A histidine, the first of an adjacent pair on a helix, marked this site on a DUF7344 domain-containing protein from Halomicroarcula. Around it lay small hydrophobic side chains, acidic residues and a polar loop.

Target: MSNTTTVRSDGWGELAHLSANERYRLLASDRRRVLLDALKETTVPTALASLATEVAAREEGVDAGDDEAVERVAVTLHHNHLPRMEDADLLRYDATTNCVVAESVSME

Starting antibody Fv: VH: EVQLVESGGGLVQPGGSLRLSCSASGFTFSKYDMHWVRQVPGKGLVWISFTNRDGDRTAYADSVRGRFIISRDNAKNTLYLEMNNLRGEDTAVYYCARIRPPVDDWGQGTLVTVSS VL: DIQLTQSPDSLAVSLGERATINCKSSQSSNPKNNYIIFFNWYQQRPGQPPRLLIHWYSERFSGVPDRFSGSGFGTDFTLTITSLQAEDVAIYYCQQTYQGRLTFGQGTKLEIK

Structure prediction before any mutation:
């Protein structure tokens, strides 16, 4: 078995139900890795805008005080990252309230 | 492959009622919010209603609130639209749609004609 | 409620040329107040259901040719079609989503000149 998850899966045991290919595709996005880390420190329910602000604050080169920058992050979370994580059974995202309402990524 | 198939359209008199169904296949129906959108022939798209994945939250356009009832049966993979007290302005093609990034799927539509 | 106004209502463009469609929204997002409005462009060819073309700030929807692009910020948005092809004859709609509710623009009919 490959040992590839030890490099990027510090505290990502919540991904153990995924195949190696599924894990690699999920973790290929820098933003999705930042989001996974942010979610470990979040209690549900949490608003999309709050997650976008937290992701923006953690990303190099993004100004979390800039509403346009935060909105651009939020758009990618809503259209891409949260749906992909939901399909991987890591969270439940309610797109009608723009909230993460359940998660399995709340470990250290 | 994803399929959404609307049915139950037809000719109905003003004041009448009609029930539309949308049969879903090729995806886990209970994971998605669902929408009805209509289009008067030769006119633009108009959103009508949605229901969330559990069926416990709904919303309606003002033009149909109180007359139309959206519902879903997740065991049967089916979305419904109960249309009551129909009017001439309700004449349209009615689309069933699954709209959740990164997915966007629409049925082919079913025609409802409200005429004397 | 959100109102979307497209311009023009109809447009005739020669094959291979550029088409530009504008959409103005009555509202903009306000992330500080947790109000995010998502903007999209749809294409509807004659006799077909609508299909998604563009997610705003996301790339083109899967299978959409790179001659389609979207731009805009706040309340003013633009769909651009470069190198117009015959299959691009359609009605184009801008669309916004707010907490599950959808709003469509009135549509812009694109024809070959």
């Amino acid at each position: 078995m490959s040992n590839t998850t030890t490099v990027r899966s510090d505290g990502w045991g919540e991904l153990a139900h995924l195949s190696a290919n599924e894990r690699y595709r999920l973790l290929a996005s820098d933003r999705r890795r930042v989001l996974l880390d942010a979610l470990k420190e979040t209690t549900v329910p949490t608003a999309l805008a709050s997650l976008a602000t937290e992701v923006a604050a953690r990303e190099e080169g993004v100004d979390a005080g800039d509403d346009e920058a935060v909105e651009r992050v939020a758009v990618t979370l809503h259209h891409n990252h949260l749906p992909r994580m939901e399909d991987a059974d890591l969270l439940r995202y309610d797109a009608t309230t723009n909230c993460v309402v359940a998660e399995s990524v709340s470990m250290e | 492959e994803v399929q959404l198939v609307e049915s139950g359209g037809g000719l109905v008199q003003p004041g009448g009622s009609l029930r539309l169904s949308c049969s879903a296949s090729g995806f886990t129906f209970s994971k998605y919010d669902m929408h009805w959108v209509r289009q008067v022939p030769g006119k633009g798209l108009v959103w009508i209603s949605f229901t969330n994945r559990d069926g416990d939250r709904t919303a309606y356009a003002d033009s149909v609130r109180g007359r139309f009832i959206i519902s879903r049966d997740n065991a049967k993979n089916t979305l419904y639209l109960e249309m009551n007290n129909l009017r001439g302005e309700d004449t349209a093609v009615y689309y069933c749609a699954r709209i959740r990034p990164p997915v966007d799927d629409w049925g082919q539509g079913t025609l409802v004609t409200v005429s004397s | 409620d959100i109102q979307l106004t497209q311009s023009p209502d109809s447009l005739a463009v020669s094959l291979g040329e550029r088409a530009t469609i504008n959409c103005k929204s009555s509202q903009s997002s306000n992330p500080k107040n947790n109000y995010i409005i998502f903007f999209n462009w749809y294409q509807q060819r004659p006799g077909q259901p609508p299909r998604l073309l563009i997610h705003w700030y996301s790339e083109r929807f899967s299978g959409v040719p790179d001659r389609f692009s979207g731009s805009g910020f706040g309340t003013d948005f633009t769909l651009t079609i470069t190198s117009l092809q015959a299959e691009d004859v359609a009605i184009y709609y801008c669309q916004q989503t707010y907490q599950g509710r959808l709003t469509f623009g009135q549509g812009t009919k694109l024809e070959i000149k």

Binder residues carry H: (heavy chain) or L: (light chain), numbered sequentially along each chain; unprefixed residues belong to the target. All structures and binding changes were computed, not measured.

## Trial 1: CDR-H1 and CDR-H2

With H:D33N + H:D54N, predicted binding was far weaker than for the starting design. H:Asp33 had touched Thr96 near the like-charged Asp94, while H:Asp54 formed a salt bridge with Arg92. Losing that bridge may have outweighed any relief of repulsion, but the variant gave no reliable structure to check.

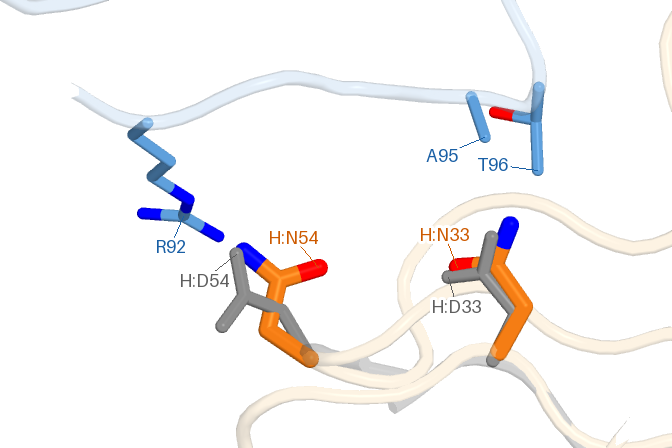
H:D33N + H:D54N overlaid on the earlier pose near Arg92 and Thr96, with old side chains gray, new ones orange and target residues blue. In every panel, a dashed line is a polar contact in that particular model; the discussion ignores those that don't recur across predictions.

## Trial 2: CDR-L1

The L:F38W variant's engagement with the target likely faded. L:Phe38 had rested against Leu48, Val75 and the histidine pair, His78 and His79. Tryptophan lost His79, and other contacts shifted, suggesting that the larger ring fitted awkwardly.

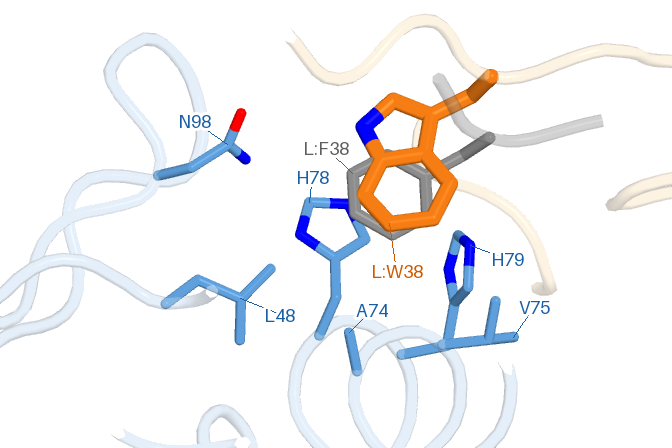
L:F38W beside Leu48, Val75, His78 and His79.

## Trial 3: CDR-H2 and CDR-L1

H:F50Y + L:F38N was predicted to engage the target far less strongly than the best design so far, and its placement was uncertain. H:Phe50 had contacted Thr96. Replacing the L:Phe38 ring with a small amide plausibly cost packing, though the added heavy-chain hydroxyl could also have contributed.

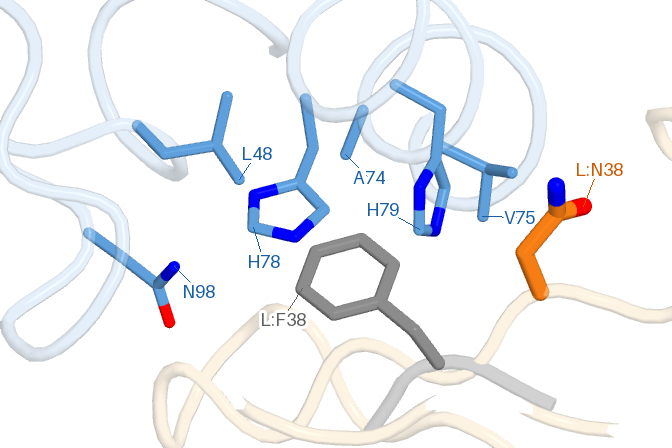
L:F38N near Leu48, Val75, His78 and His79.

## Trial 4: CDR-L1

L:I36V made modelled binding much worse, leaving no dependable pose. L:Ile36 had lain against Ala49 and Ala74. Alanines offer little reach of their own, so valine may have been too short to meet them well.

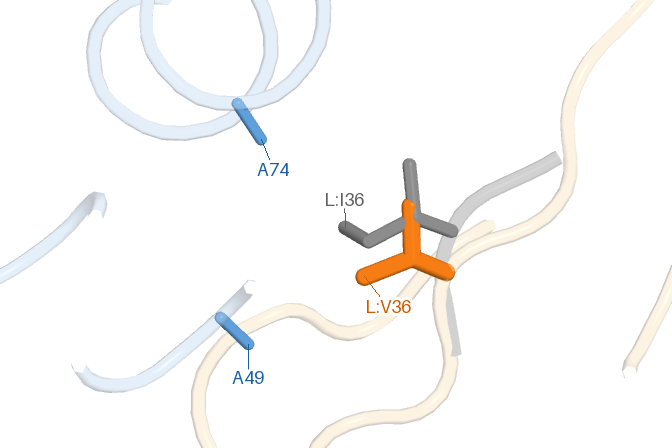
L:I36V near Ala49 and Ala74.

## Trial 5: CDR-L1 and CDR-L2

With L:P31L + L:W56F, the binder appeared to bind more tightly in the model, and both mutations were carried forward. L:Leu31 kept proline's contacts with Asp67, Val70 and Glu71 and added Ala49. L:Phe56 met Val75 and His79, whereas tryptophan had touched Glu71. Nearby, L:Asn34 gained hydrogen bonds to the backbone of Thr97 and Asn98. Better hydrophobic matching may have helped, but neither mutation could be credited alone.

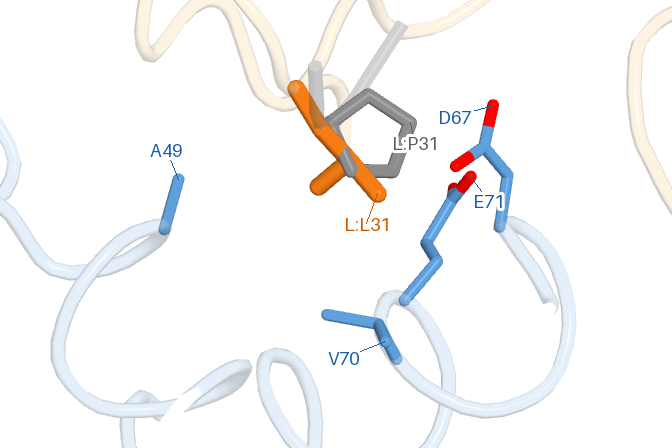
L:P31L beside Ala49, Asp67, Val70 and Glu71.

## Trial 6: CDR-L1 and CDR-L2

The L:N34P + L:F56Y variant's predicted engagement fell sharply. L:Asn34 had hydrogen-bonded to the backbone of Leu48, Ala49, Thr97 and Asn98; proline, which cannot donate hydrogen bonds, only grazed the latter two. L:Tyr56 retained its ring contacts and bonded to His78, making the lost asparagine network the likelier cause.

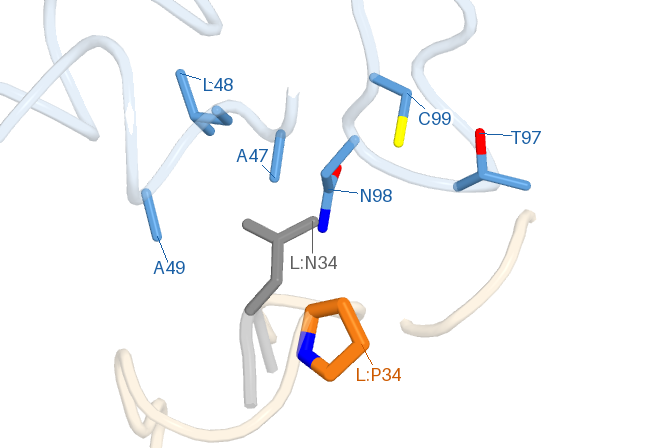
L:N34P near Leu48, Ala49, Thr97 and Asn98.

## Trial 7: CDR-L1

L:I36F was predicted to engage the target more strongly than the best design so far, and was kept. Isoleucine had by then been touching Leu48 and Ala49. Phenylalanine held these and also reached Ala74 and Asn98, apparently filling the space beside the alanines more completely.

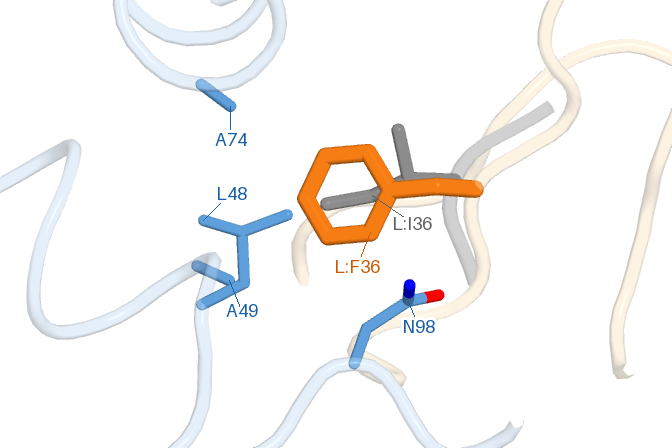
L:I36F among Leu48, Ala49, Ala74 and Asn98.

## Trial 8: CDR-L1

L:L31N made computed binding much worse, with no trustworthy pose. Leucine had covered Val70 between Asp67 and Glu71. Despite those acidic neighbors, the position seemed to suit a nonpolar side chain, as both proline and leucine had provided.

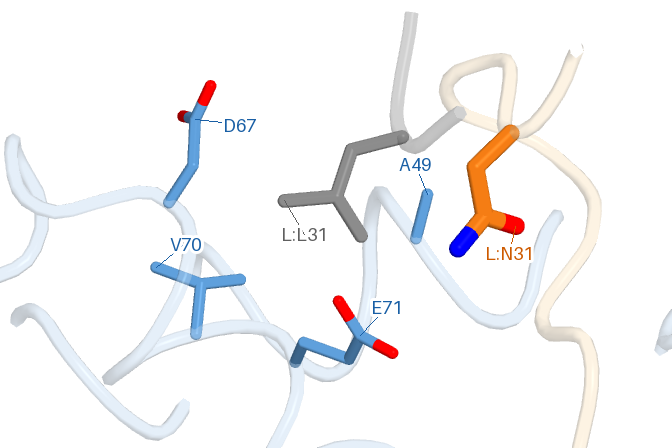
L:L31N overlaid on the earlier pose near Asp67, Val70 and Glu71.

## Trial 9: CDR-H3

With H:R100Y, the modelled binder held the target far less tightly. Arginine had only brushed Pro83 and Glu86. Tyrosine contacted Ala95 and bonded to the Tyr93 backbone, but hydrogen bonds from H:Arg57 to Thr96 and L:Asn34 to Leu48 disappeared. Those disturbances, or the loss of positive charge near Glu86, may have outweighed the gains.

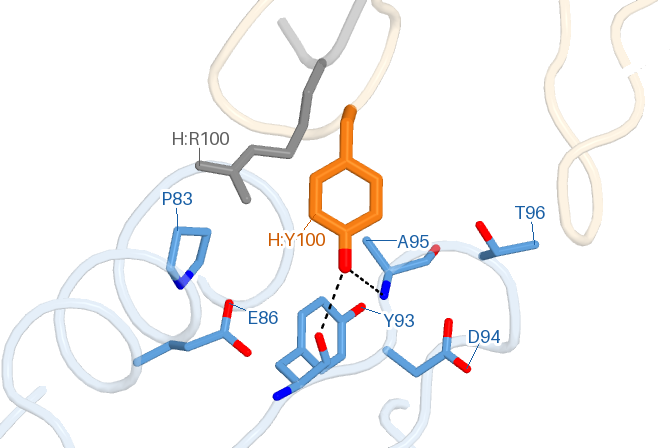
H:R100Y near Pro83, Glu86, Tyr93 and Ala95.

## Trial 10: CDR-H3 and CDR-L1

The H:R100M + L:N34Y variant's engagement likely dropped steeply, and no credible pose emerged. It removed both the charge near Glu86 and the compact amide that bonded to the target's backbone. Either loss could have been responsible.

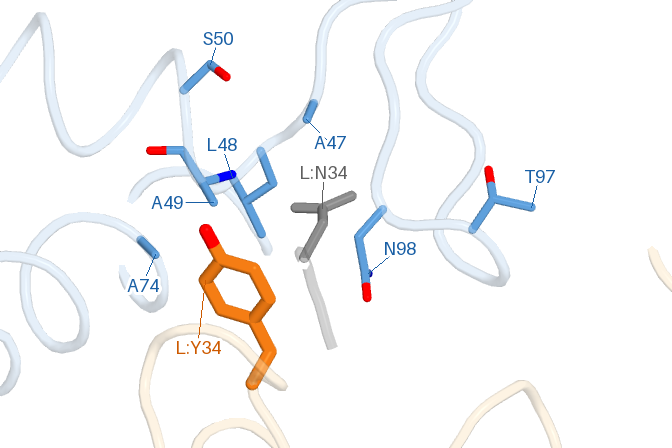
L:N34Y overlaid on the earlier pose near Leu48, Ala49, Thr97 and Asn98.

## Trial 11: CDR-L1

L:F38I was expected to bind far less strongly than the best design so far, and could not be placed reliably. Phenylalanine had pressed against Val75 and His78. Isoleucine is also hydrophobic, so the flat ring's shape probably mattered.

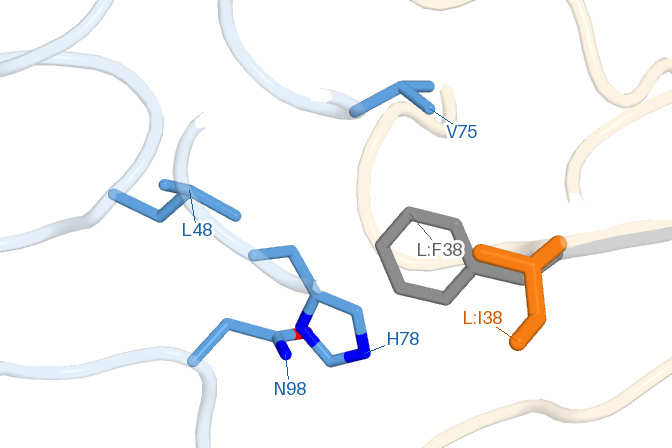
L:F38I overlaid on the earlier pose near Val75 and His78.

## Trial 12: CDR-L1

L:F36G + L:F38S made predicted binding much worse and left the pose unresolved. Removing both rings presumably stripped away the packing across Leu48, Ala49, Ala74, Val75 and His78.

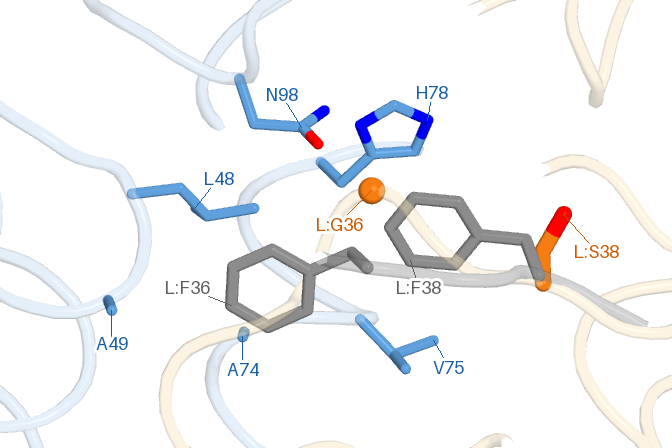
L:F36G + L:F38S overlaid on the earlier pose near Leu48, Ala49, Ala74, Val75 and His78.

## Trial 13: CDR-H2 and CDR-L1

With H:R57K + L:F36L, the binder appeared to bind less tightly in the model. Lysine preserved arginine's salt bridge with Asp94 but not its hydrogen bond to Thr96. Leucine retained Leu48 and Ala49 but missed Ala74 and Asn98. Each gave something up, and their shares could not be separated.

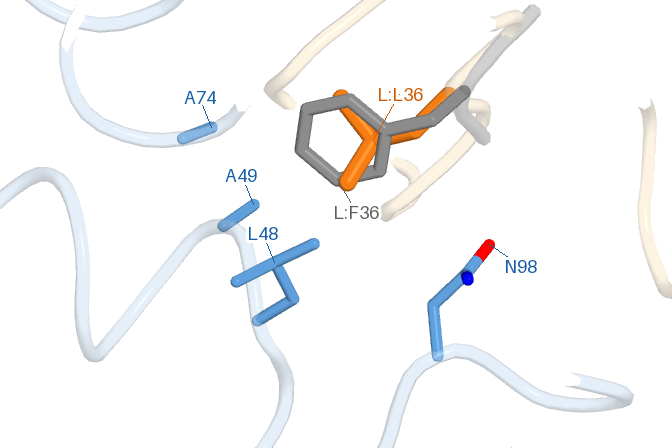
L:F36L near Leu48, Ala49, Ala74 and Asn98.

## Trial 14: CDR-L1 and CDR-L2

The L:F38Y + L:F56Y variant's engagement likely remained about steady, and the mutations were not kept. Both rings preserved their contacts along the histidine-bearing helix, and L:Tyr38 added hydrogen bonds to His78 and Asn98. These may only have repaid the cost of taking hydroxyls out of water.

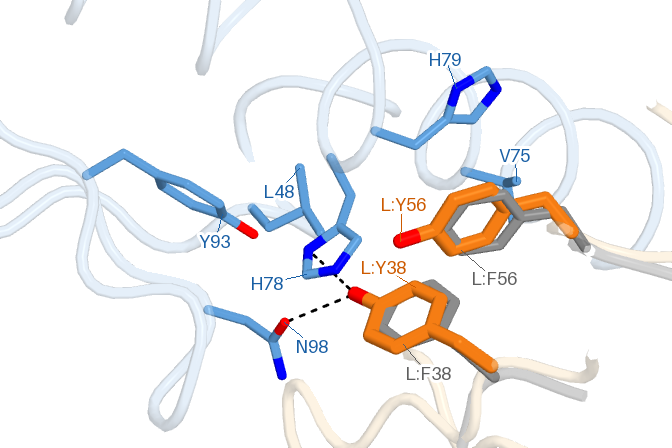
L:F38Y + L:F56Y beside Val75, His78, His79 and Asn98.

## Trial 15: CDR-L1

L:F36V was predicted to engage the target far less strongly than the best design so far. Valine touched only Leu48, losing Ala49, Ala74 and Asn98. As in trial 4, it seemed too short for this space.

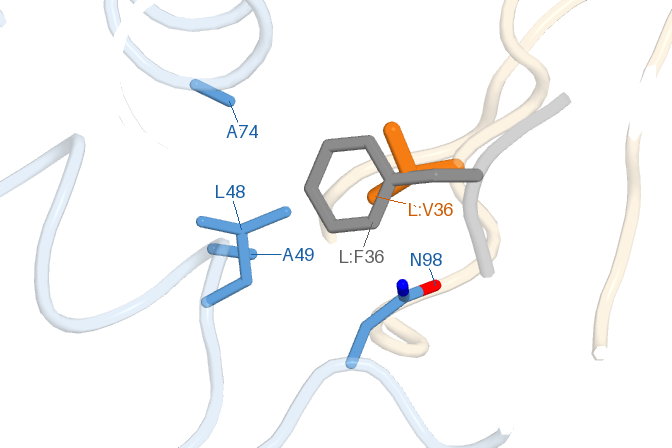
L:F36V near Leu48, Ala49, Ala74 and Asn98.

## The final design

The overall best came from trial 7 and carried L:P31L + L:I36F + L:W56F. It had a confidently modelled interface and far better predicted binding than the starting design.

Final sequence: VH: EVQLVESGGGLVQPGGSLRLSCSASGFTFSKYDMHWVRQVPGKGLVWISFTNRDGDRTAYADSVRGRFIISRDNAKNTLYLEMNNLRGEDTAVYYCARIRPPVDDWGQGTLVTVSS VL: DIQLTQSPDSLAVSLGERATINCKSSQSSNLKNNYFIFFNWYQQRPGQPPRLLIHFYSERFSGVPDRFSGSGFGTDFTLTITSLQAEDVAIYYCQQTYQGRLTFGQGTKLEIK

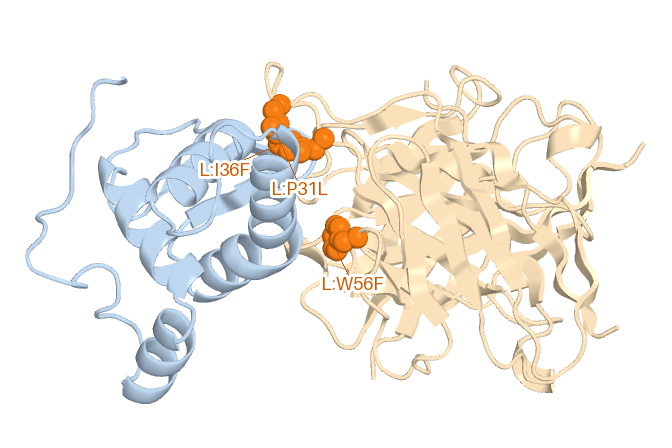
The final complex, with the target pale blue, the binder pale orange and side chains differing from the start as orange spheres.

## What this target wants

The predictions favored light-chain packing against the target's helices: phenylalanine at L:36 over Leu48, Ala49 and Ala74, a six-membered aromatic ring at L:38 against Val75 and His78, and nonpolar leucine at L:31 over Val70. Phenylalanine at L:56 suited Val75 and the histidines, although it was introduced only alongside L:Leu31. Tyrosines at L:38 and L:56 together were tolerated without gain.

They also favored retaining the polar partners: L:Asn34 for the target's backbone, H:Asp54 for Arg92, H:Arg57 for Asp94 and Thr96, and H:Arg100 near Glu86, though most of that evidence came from paired mutations. The untested H:Arg53 also formed a salt bridge with Glu86.

The predictions argued against shortening L:36, enlarging or removing the ring at L:38, placing a polar amide at L:31, and trading established polar contacts for new ones.